# Nanobody substitutions at a helix and strand site on methionyl-tRNA synthetase

This site on methionyl-tRNA synthetase posed a mixed chemical problem: a binder had to cover aromatic and aliphatic side chains, accommodate nearby charges and satisfy the polar backbone of a strand. All structures and effects on binding described here were computed, not measured.

Target sequence: MSHSEVYKWFELYFPQYAGDKVETWFQNGKNSIRIRQKNHQEFIFTFNNEGNWRFETVESFMNGLRGGKK

Starting nanobody (VHH): EVQLLESGGGEVQPGGSLRLSCAASGFAVSDHVMSWYRQAPGKQREWVSTINTDGRTEYAESVKGRFTISRDNAKNTLYLQMSSLRAEDTAVYYCATNPSGVTPGVLIGRMYWGQGTLVTVKP

Structure prediction before any mutation:
Amino acid sequence: MSHSEVYKWFELYFPQYAGDKVETWFQNGKNSIRIRQKNHQEFIFTFNNEGNWRFETVESFMNGLRGGKK
Amino acid sequence: EVQLLESGGGEVQPGGSLRLSCAASGFAVSDHVMSWYRQAPGKQREWVSTINTDGRTEYAESVKGRFTISRDNAKNTLYLQMSSLRAEDTAVYYCATNPSGVTPGVLIGRMYWGQGTLVTVKP
């Protein structure tokens, strides 16, 4: 799905982190976006066509990569 | 344990109306993002509508203006009001939810599905 569609799903699933709390967001690969908050926190949100999602801090995402997970 | 039980399906003429219900247990419907999906014979399951914890709703373009998603928190029940039904709306309709993930620092949403209720719109 498009990254704009992924962002719409982010808004539905995590309204407490969306709306006027978002400074901007970026593509983060297939079905994945990186969201920058006005408070300087950043998150990764991934959403697939089966309705499954993953939502995590960028730190948690990077720790998973350093632990050898791809 | 999360459980979802759909009801209200049946046969209807084109242009008719039906209301589907989904009785939920093991969680409060107000605490989850709740969705309806449908699957026509020989086709992939497709998204129909979603209501989030704030009560915001979204609809597939094919059903906008004809279907309304809602919930009754006291009855712990999700609804789909369908009107102006068409032959292409014939499908098994599924109630679905995504509970929170279990990993610290990571939230993971996995879909839980009901068994479905059949809606048949006569040609």
């Amino acid at each position: 799905m498009s990254h704009s569609e992924v962002y719409k799903w982010f808004e539905l699933y995590f309204p407490q982190y969306a709306g006027d709390k978002v400074e901007t967001w970026f593509q983060n690969g297939k079905n994945s976006i990186r969201i920058r908050q006005k408070n300087h926190q950043e998150f990764i949100f991934t959403f697939n066509n089966e309705g499954n999602w993953r939502f995590e801090t960028v730190e948690s995402f990077m720790n998973g990569l350093r632990g050898g997970k791809k | 344990e999360v459980q979802l039980l759909e009801s209200g399906g049946g046969e209807v003429q084109p242009g008719g109306s039906l209301r589907l219900s989904c009785a939920a247990s093991g969680f409060a419907v107000s605490d989850h993002v709740m969705s309806w999906y449908r699957q026509a014979p020989g086709k992939q399951r497709e998204w129909v509508s979603t209501i989030n914890t704030d009560g915001r709703t979204e609809y597939a373009e094919s059903v906008k203006g004809r279907f309304t998603i809602s919930r009754d928190n006291a009855k712990n029940t999700l609804y789909l009001q369908m009107s102006s039904l068409r032959a292409e709306d014939t499908a098994v309709y599924y109630c679905a939810t995504n509970p929170s993930g279990v990993t610290p620092g990571v939230l993971i949403g996995r879909m839980y599905w009901g068994q479905g209720t059949l809606v048949t719109v006569k040609p």

Numbering is sequential along each chain. Initially, the binder's CDR1, CDR2 and framework met the target's helical surface from Trp9 to Pro15, while CDR3 ran along the target strand around Trp53 and Phe55. Each variant was built on, and compared with, the current lead.

## CDR2 at the helix and CDR3 at the strand

D54V replaced the binder's Asp54, a CDR2 residue resting against target Pro15. The calculation strongly favored this variant, which became the current lead. Val54 kept the proline contact, although binder Asn98 lost its hydrogen bond to target Tyr13. A nonpolar side chain probably suited the proline ring better than a carboxylate, which is costly to shield from water.

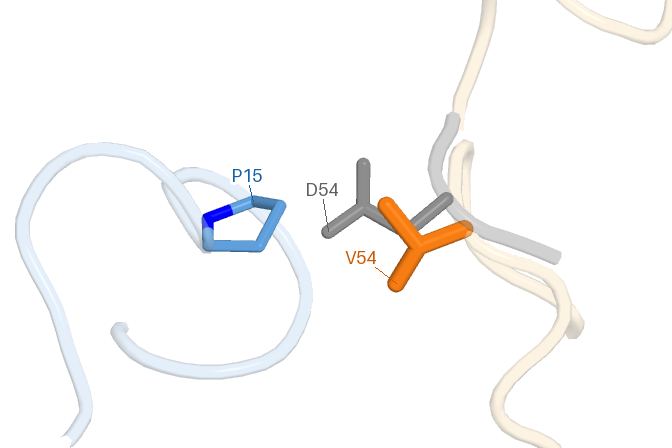
D54V beside target Pro15, with the old side chain in gray, the new one in orange and the target in blue. In every panel, a dashed line is a polar contact in that particular model; the text counts only contacts that most of the models share.

In CDR3, P99I replaced a proline that grazed target Trp53. The substitution was predicted to be tolerated, without benefit, and was not kept. Ile99 made no consistent target contact, and the return of the hydrogen bond from binder Asn98 to target Tyr13 brought no net gain.

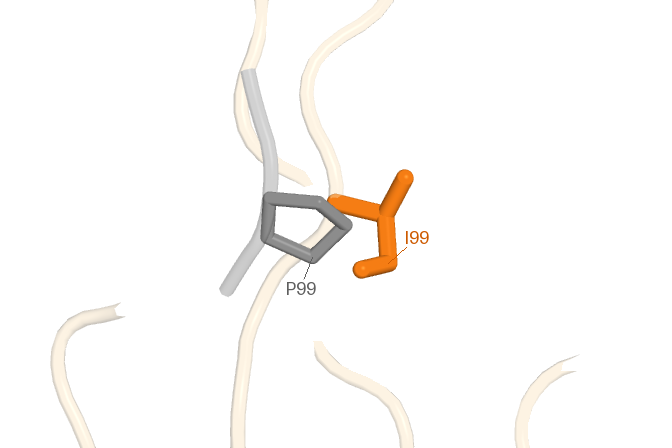
P99I, with no target residue close enough to be drawn.

G105T and I108A together altered CDR3, where Gly105 lay lightly against target Phe55, Glu56 and Thr57, and Ile108 brushed target Trp53 and Arg54. The pair was predicted to be severely damaging. Thr105 had no lasting contact, while Ala108 kept the marginal ones. The loop may have needed glycine's flexibility or isoleucine's bulk, but these effects were not separated.

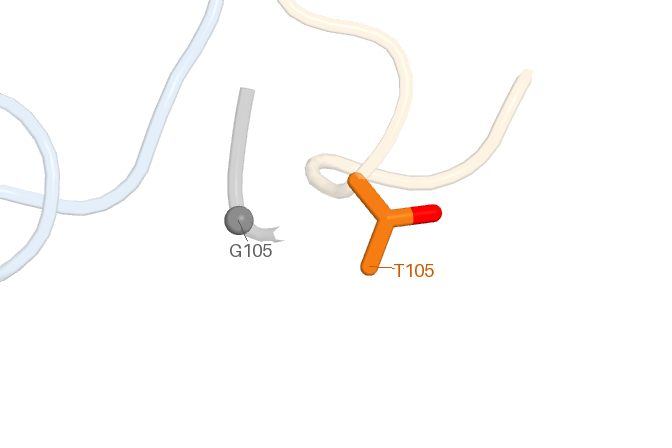
G105T, with no target residue near enough to be shown.

## Around target Leu12, Tyr13 and Gly51

V33T and E58D changed CDR1 Val33, which leaned on target Tyr13, and CDR2 Glu58, which lay against target Leu12. The calculation disfavored the combination. Thr33 still met Tyr13, whereas Asp58 only skimmed target Lys8 and Leu12. Either added polarity beside the aromatic ring or the shorter acid could have been responsible.

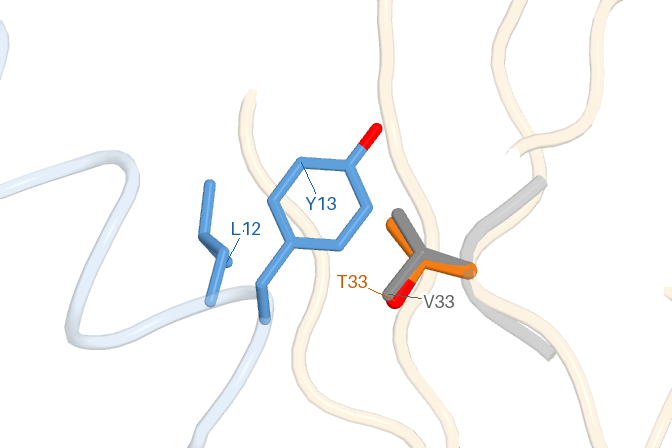
V33T with target Leu12 and Tyr13.

E58K reversed the charge of the same binder glutamate beside target Leu12 and was predicted to be damaging. Lys58 reached target Trp9 as well as Leu12, and binder Thr50 also met Leu12, but binder Arg56 lost that leucine and a salt bridge to target Glu11. The longer side chain may have unsettled the local packing.

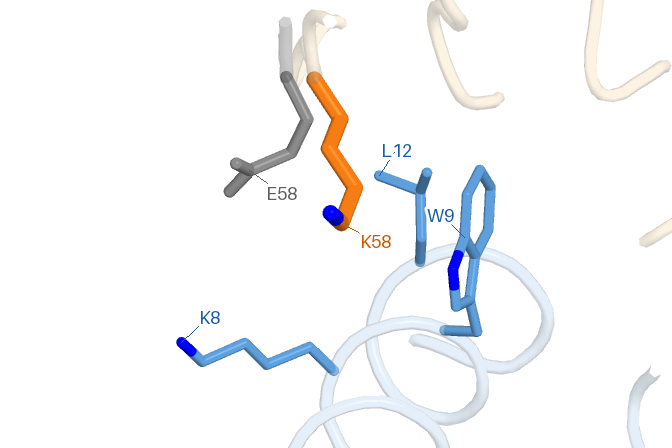
E58K with target Lys8, Trp9 and Leu12.

N98D placed an acid in CDR3, where Asn98 touched target Tyr13 and hydrogen-bonded to target Trp53 and the Gly51 backbone. This variant was disfavored by the calculation. Asp98 hydrogen-bonded to both aromatic residues but no longer to Gly51, plausibly because a carboxylate lacks the amide's hydrogen bond donor.

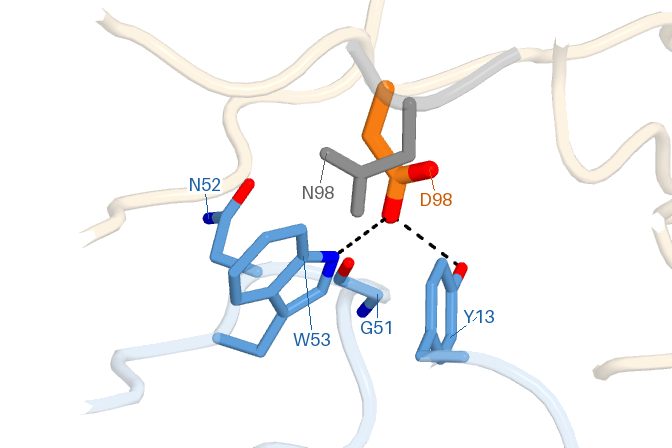
N98D among target Tyr13, Gly51, Asn52 and Trp53.

N98K put a long, positive side chain into that same network. The predicted damage was large. Lys98 lay against target Tyr13 and Trp53 and kept the Gly51 bond, but the hydrogen bond to Trp53 disappeared, as did binder Thr50's contact with target Trp9. This aromatic niche appeared to prefer a compact, neutral amide to either charge.

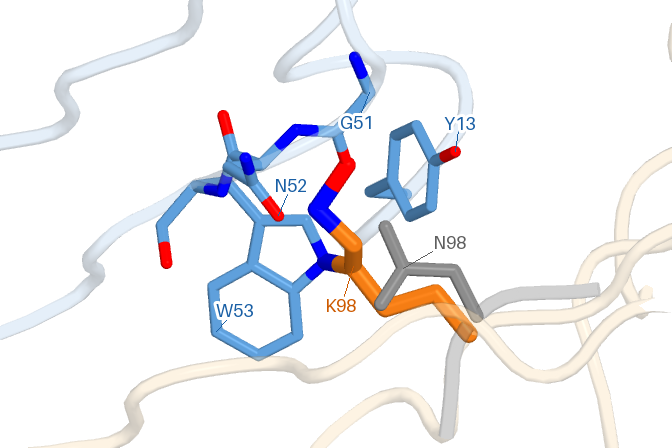
N98K among target Tyr13, Gly51, Asn52 and Trp53.

I108F and M111H introduced rings into CDR3. Ile108 had only brushed target Trp53 and Arg54, while Met111 covered target Gly51 and hydrogen-bonded through its backbone to target Asn52. The calculation strongly disfavored the pair. Phe108 settled against Arg54 and His111 preserved methionine's contacts, but binder Val106 lost target Glu56. One or both rigid rings may have distorted the loop.

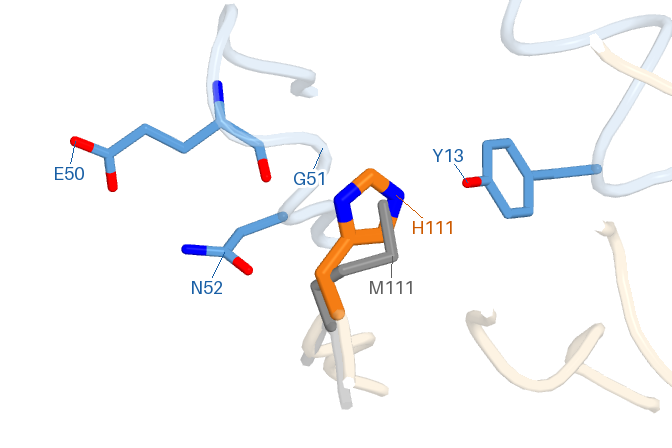
M111H with target Tyr13, Glu50, Gly51 and Asn52.

E58Y exchanged the CDR2 glutamate on target Leu12 for an aromatic residue, a change predicted to be damaging. Tyr58 retained Leu12, which binder Val33 and Thr50 now also touched, and binder Asn98 bonded to target Tyr13. However, Thr50 lost target Trp9, and binder Arg56 lost target Glu11 and Leu12. As with lysine, a larger residue seemed to rearrange its neighbors unfavorably.

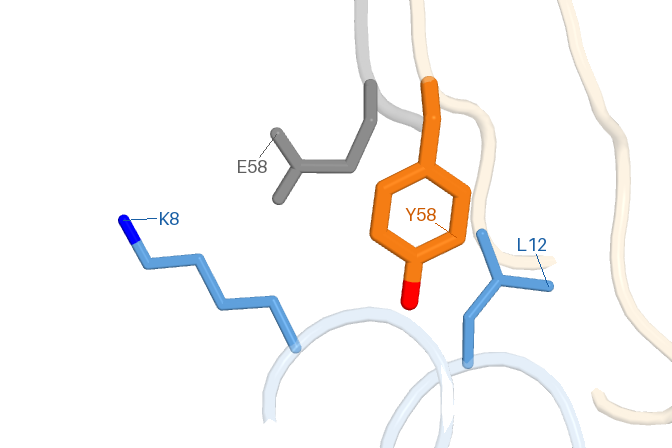
E58Y with target Lys8 and Leu12.

## CDR3 near target Trp53 and the charged face of CDR2

S100V and G101T changed adjacent CDR3 residues: Ser100 just reached target Trp53, and Gly101 had no regular partner. Predicted to be advantageous, both substitutions entered the current lead. Val100 rested against Trp53, Thr101 stayed unengaged, and binder Asn98 traded its hydrogen bond to Trp53 for one to target Tyr13. Nonpolar cover for the indole ring was a plausible cause, though neither substitution was tested alone.

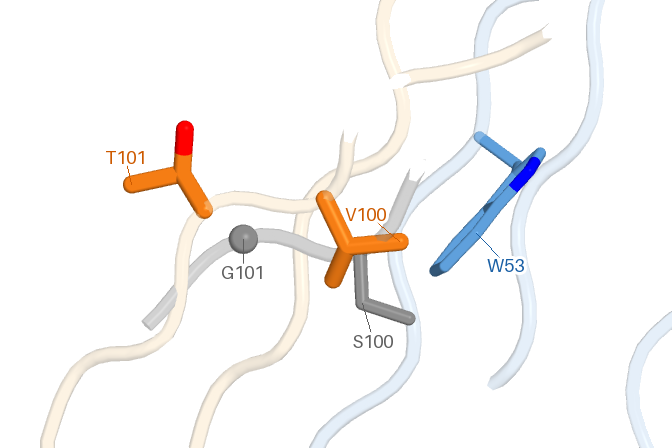
S100V and G101T with target Trp53.

E58D, now alone, shortened the binder acid lying on target Leu12. The calculation was essentially indifferent, so Glu58 stayed. Aspartate only grazed the leucine, suggesting that close contact here was dispensable. This also pointed to V33T as the liability in the earlier pair, although the lead had since changed.

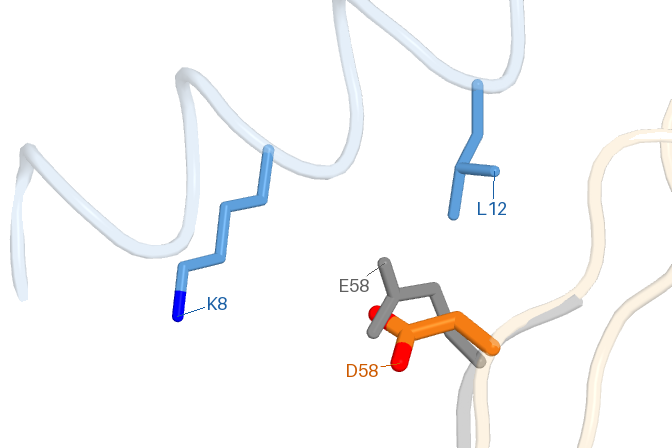
E58D with target Lys8 and Leu12.

P99I was applied next to the new Val100 and Thr101, where binder Pro99 had no persistent target contact. It was favored by the calculation and carried forward. Ile99 also stayed clear of the target, but binder Asn98 regained its hydrogen bond to target Trp53. Given the earlier neutral result, the benefit probably arose indirectly, through a loop shape that depended on the neighboring residues.

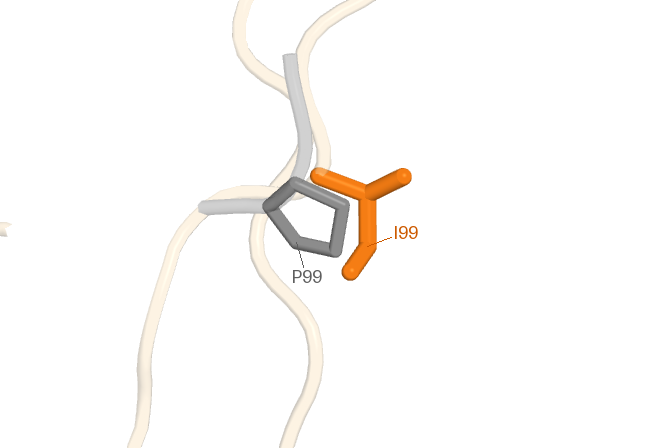
P99I, with no target residue within drawing range.

R56Y removed the CDR2 arginine that formed a salt bridge with target Glu11 and leaned on target Leu12. It was predicted to be tolerated, and the current lead stood. Tyr56 made only glancing contact with Leu12. The salt bridge therefore seemed to contribute little, and its loss was unlikely by itself to explain the E58K and E58Y results.

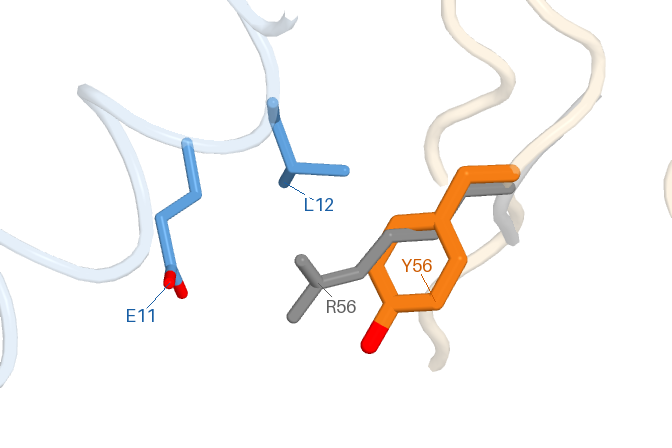
R56Y with target Glu11 and Leu12.

## CDR1 and the strand edge

A28T changed a CDR1 alanine with no stable target contact, while M111R replaced the CDR3 methionine at target Gly51 and Asn52. The calculation neither favored nor disfavored the variant, and it was not retained. Thr28 remained uninvolved. Arg111 kept the old contacts, reached target Glu50 and hydrogen-bonded to target Tyr13, while binder Asn98 lost its bond to target Trp53. Gains and losses may have canceled.

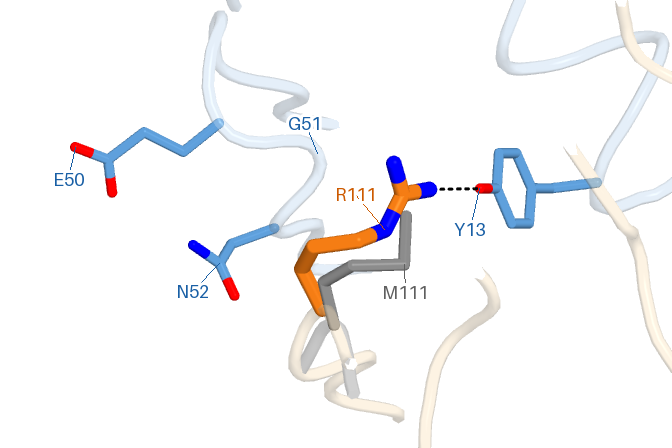
M111R with target Tyr13, Glu50, Gly51 and Asn52.

G109T added a branched side chain to CDR3 Gly109, whose backbone paired with that of target Trp53. It was strongly disfavored by the calculation. Thr109 kept the pairing and added packing and further hydrogen bonding with Trp53, but binder Asn98 lost its hold on that tryptophan. The position probably had little room for a side chain, or required glycine's backbone freedom.

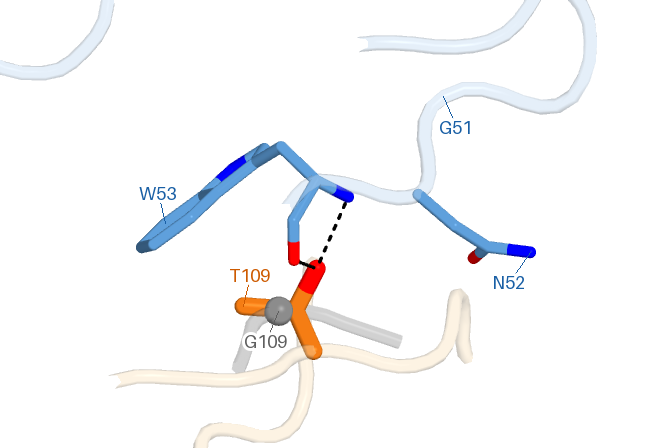
G109T with target Gly51, Asn52 and Trp53.

V33I and G109F enlarged both the CDR1 valine on target Tyr13 and the CDR3 glycine paired with target Trp53. Together they were predicted to be highly damaging. The complex could not be modeled reliably, so no new contacts could be assigned. Crowding at position 109 would agree with the threonine result, but a contribution from Ile33 could not be excluded.

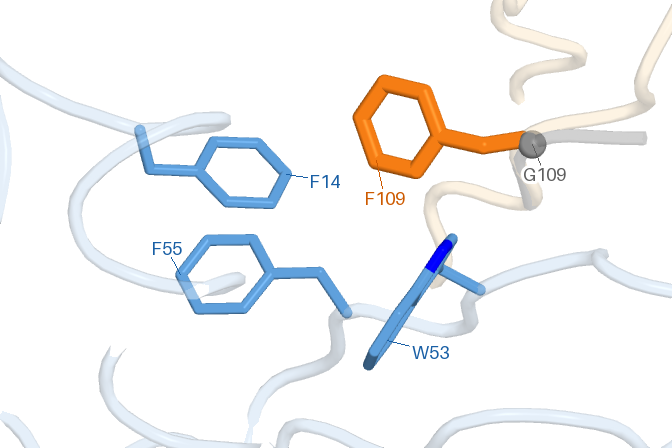
G109F with target Phe14, Trp53 and Phe55.

## The assembled interface

The best design combined D54V, P99I, S100V and G101T, and the calculation strongly favored it over the start. Its interface was predicted with confidence.

Final nanobody: EVQLLESGGGEVQPGGSLRLSCAASGFAVSDHVMSWYRQAPGKQREWVSTINTVGRTEYAESVKGRFTISRDNAKNTLYLQMSSLRAEDTAVYYCATNIVTVTPGVLIGRMYWGQGTLVTVKP

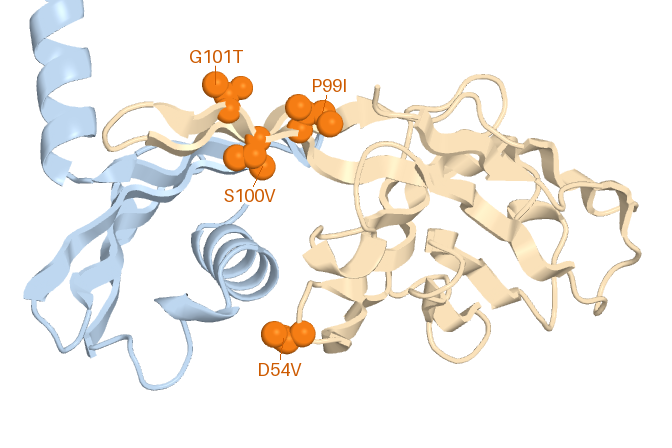
The final complex, with the target in pale blue, the binder in pale orange and side chains that differ from the start as orange spheres.

Along the helical surface, the predictions favored a largely nonpolar cover, most clearly valine over aspartate at binder position 54, against target Pro15. Binder Val33 covered target Tyr13, framework Trp47 and Thr50 met target Trp9, and binder Asn52 bonded to the backbone of target Leu12. Binder position 58 accepted either acid, while positions 56 and 111 allowed some variation.

Along the strand, the favored design paired the backbones of binder Gly105, Leu107 and Gly109 with target Thr57, Phe55 and Trp53, respectively. Leu107 also nestled among the target's aromatic rings, and binder Val106 and Ile108 lay against target Arg54. Near target Trp53, the predictions preferred a neutral amide at binder position 98, followed by Ile99, Val100 and Thr101 in combination.

The predictions argued against a charge at binder position 98, lysine or tyrosine at 58, and a bulky or branched replacement for Gly109. Paired substitutions also suggested caution with a polar residue at 33, changes at 105 and 108, and a ring at 111. Added contacts alone were a poor guide to predicted binding, especially when neighboring residues lost theirs.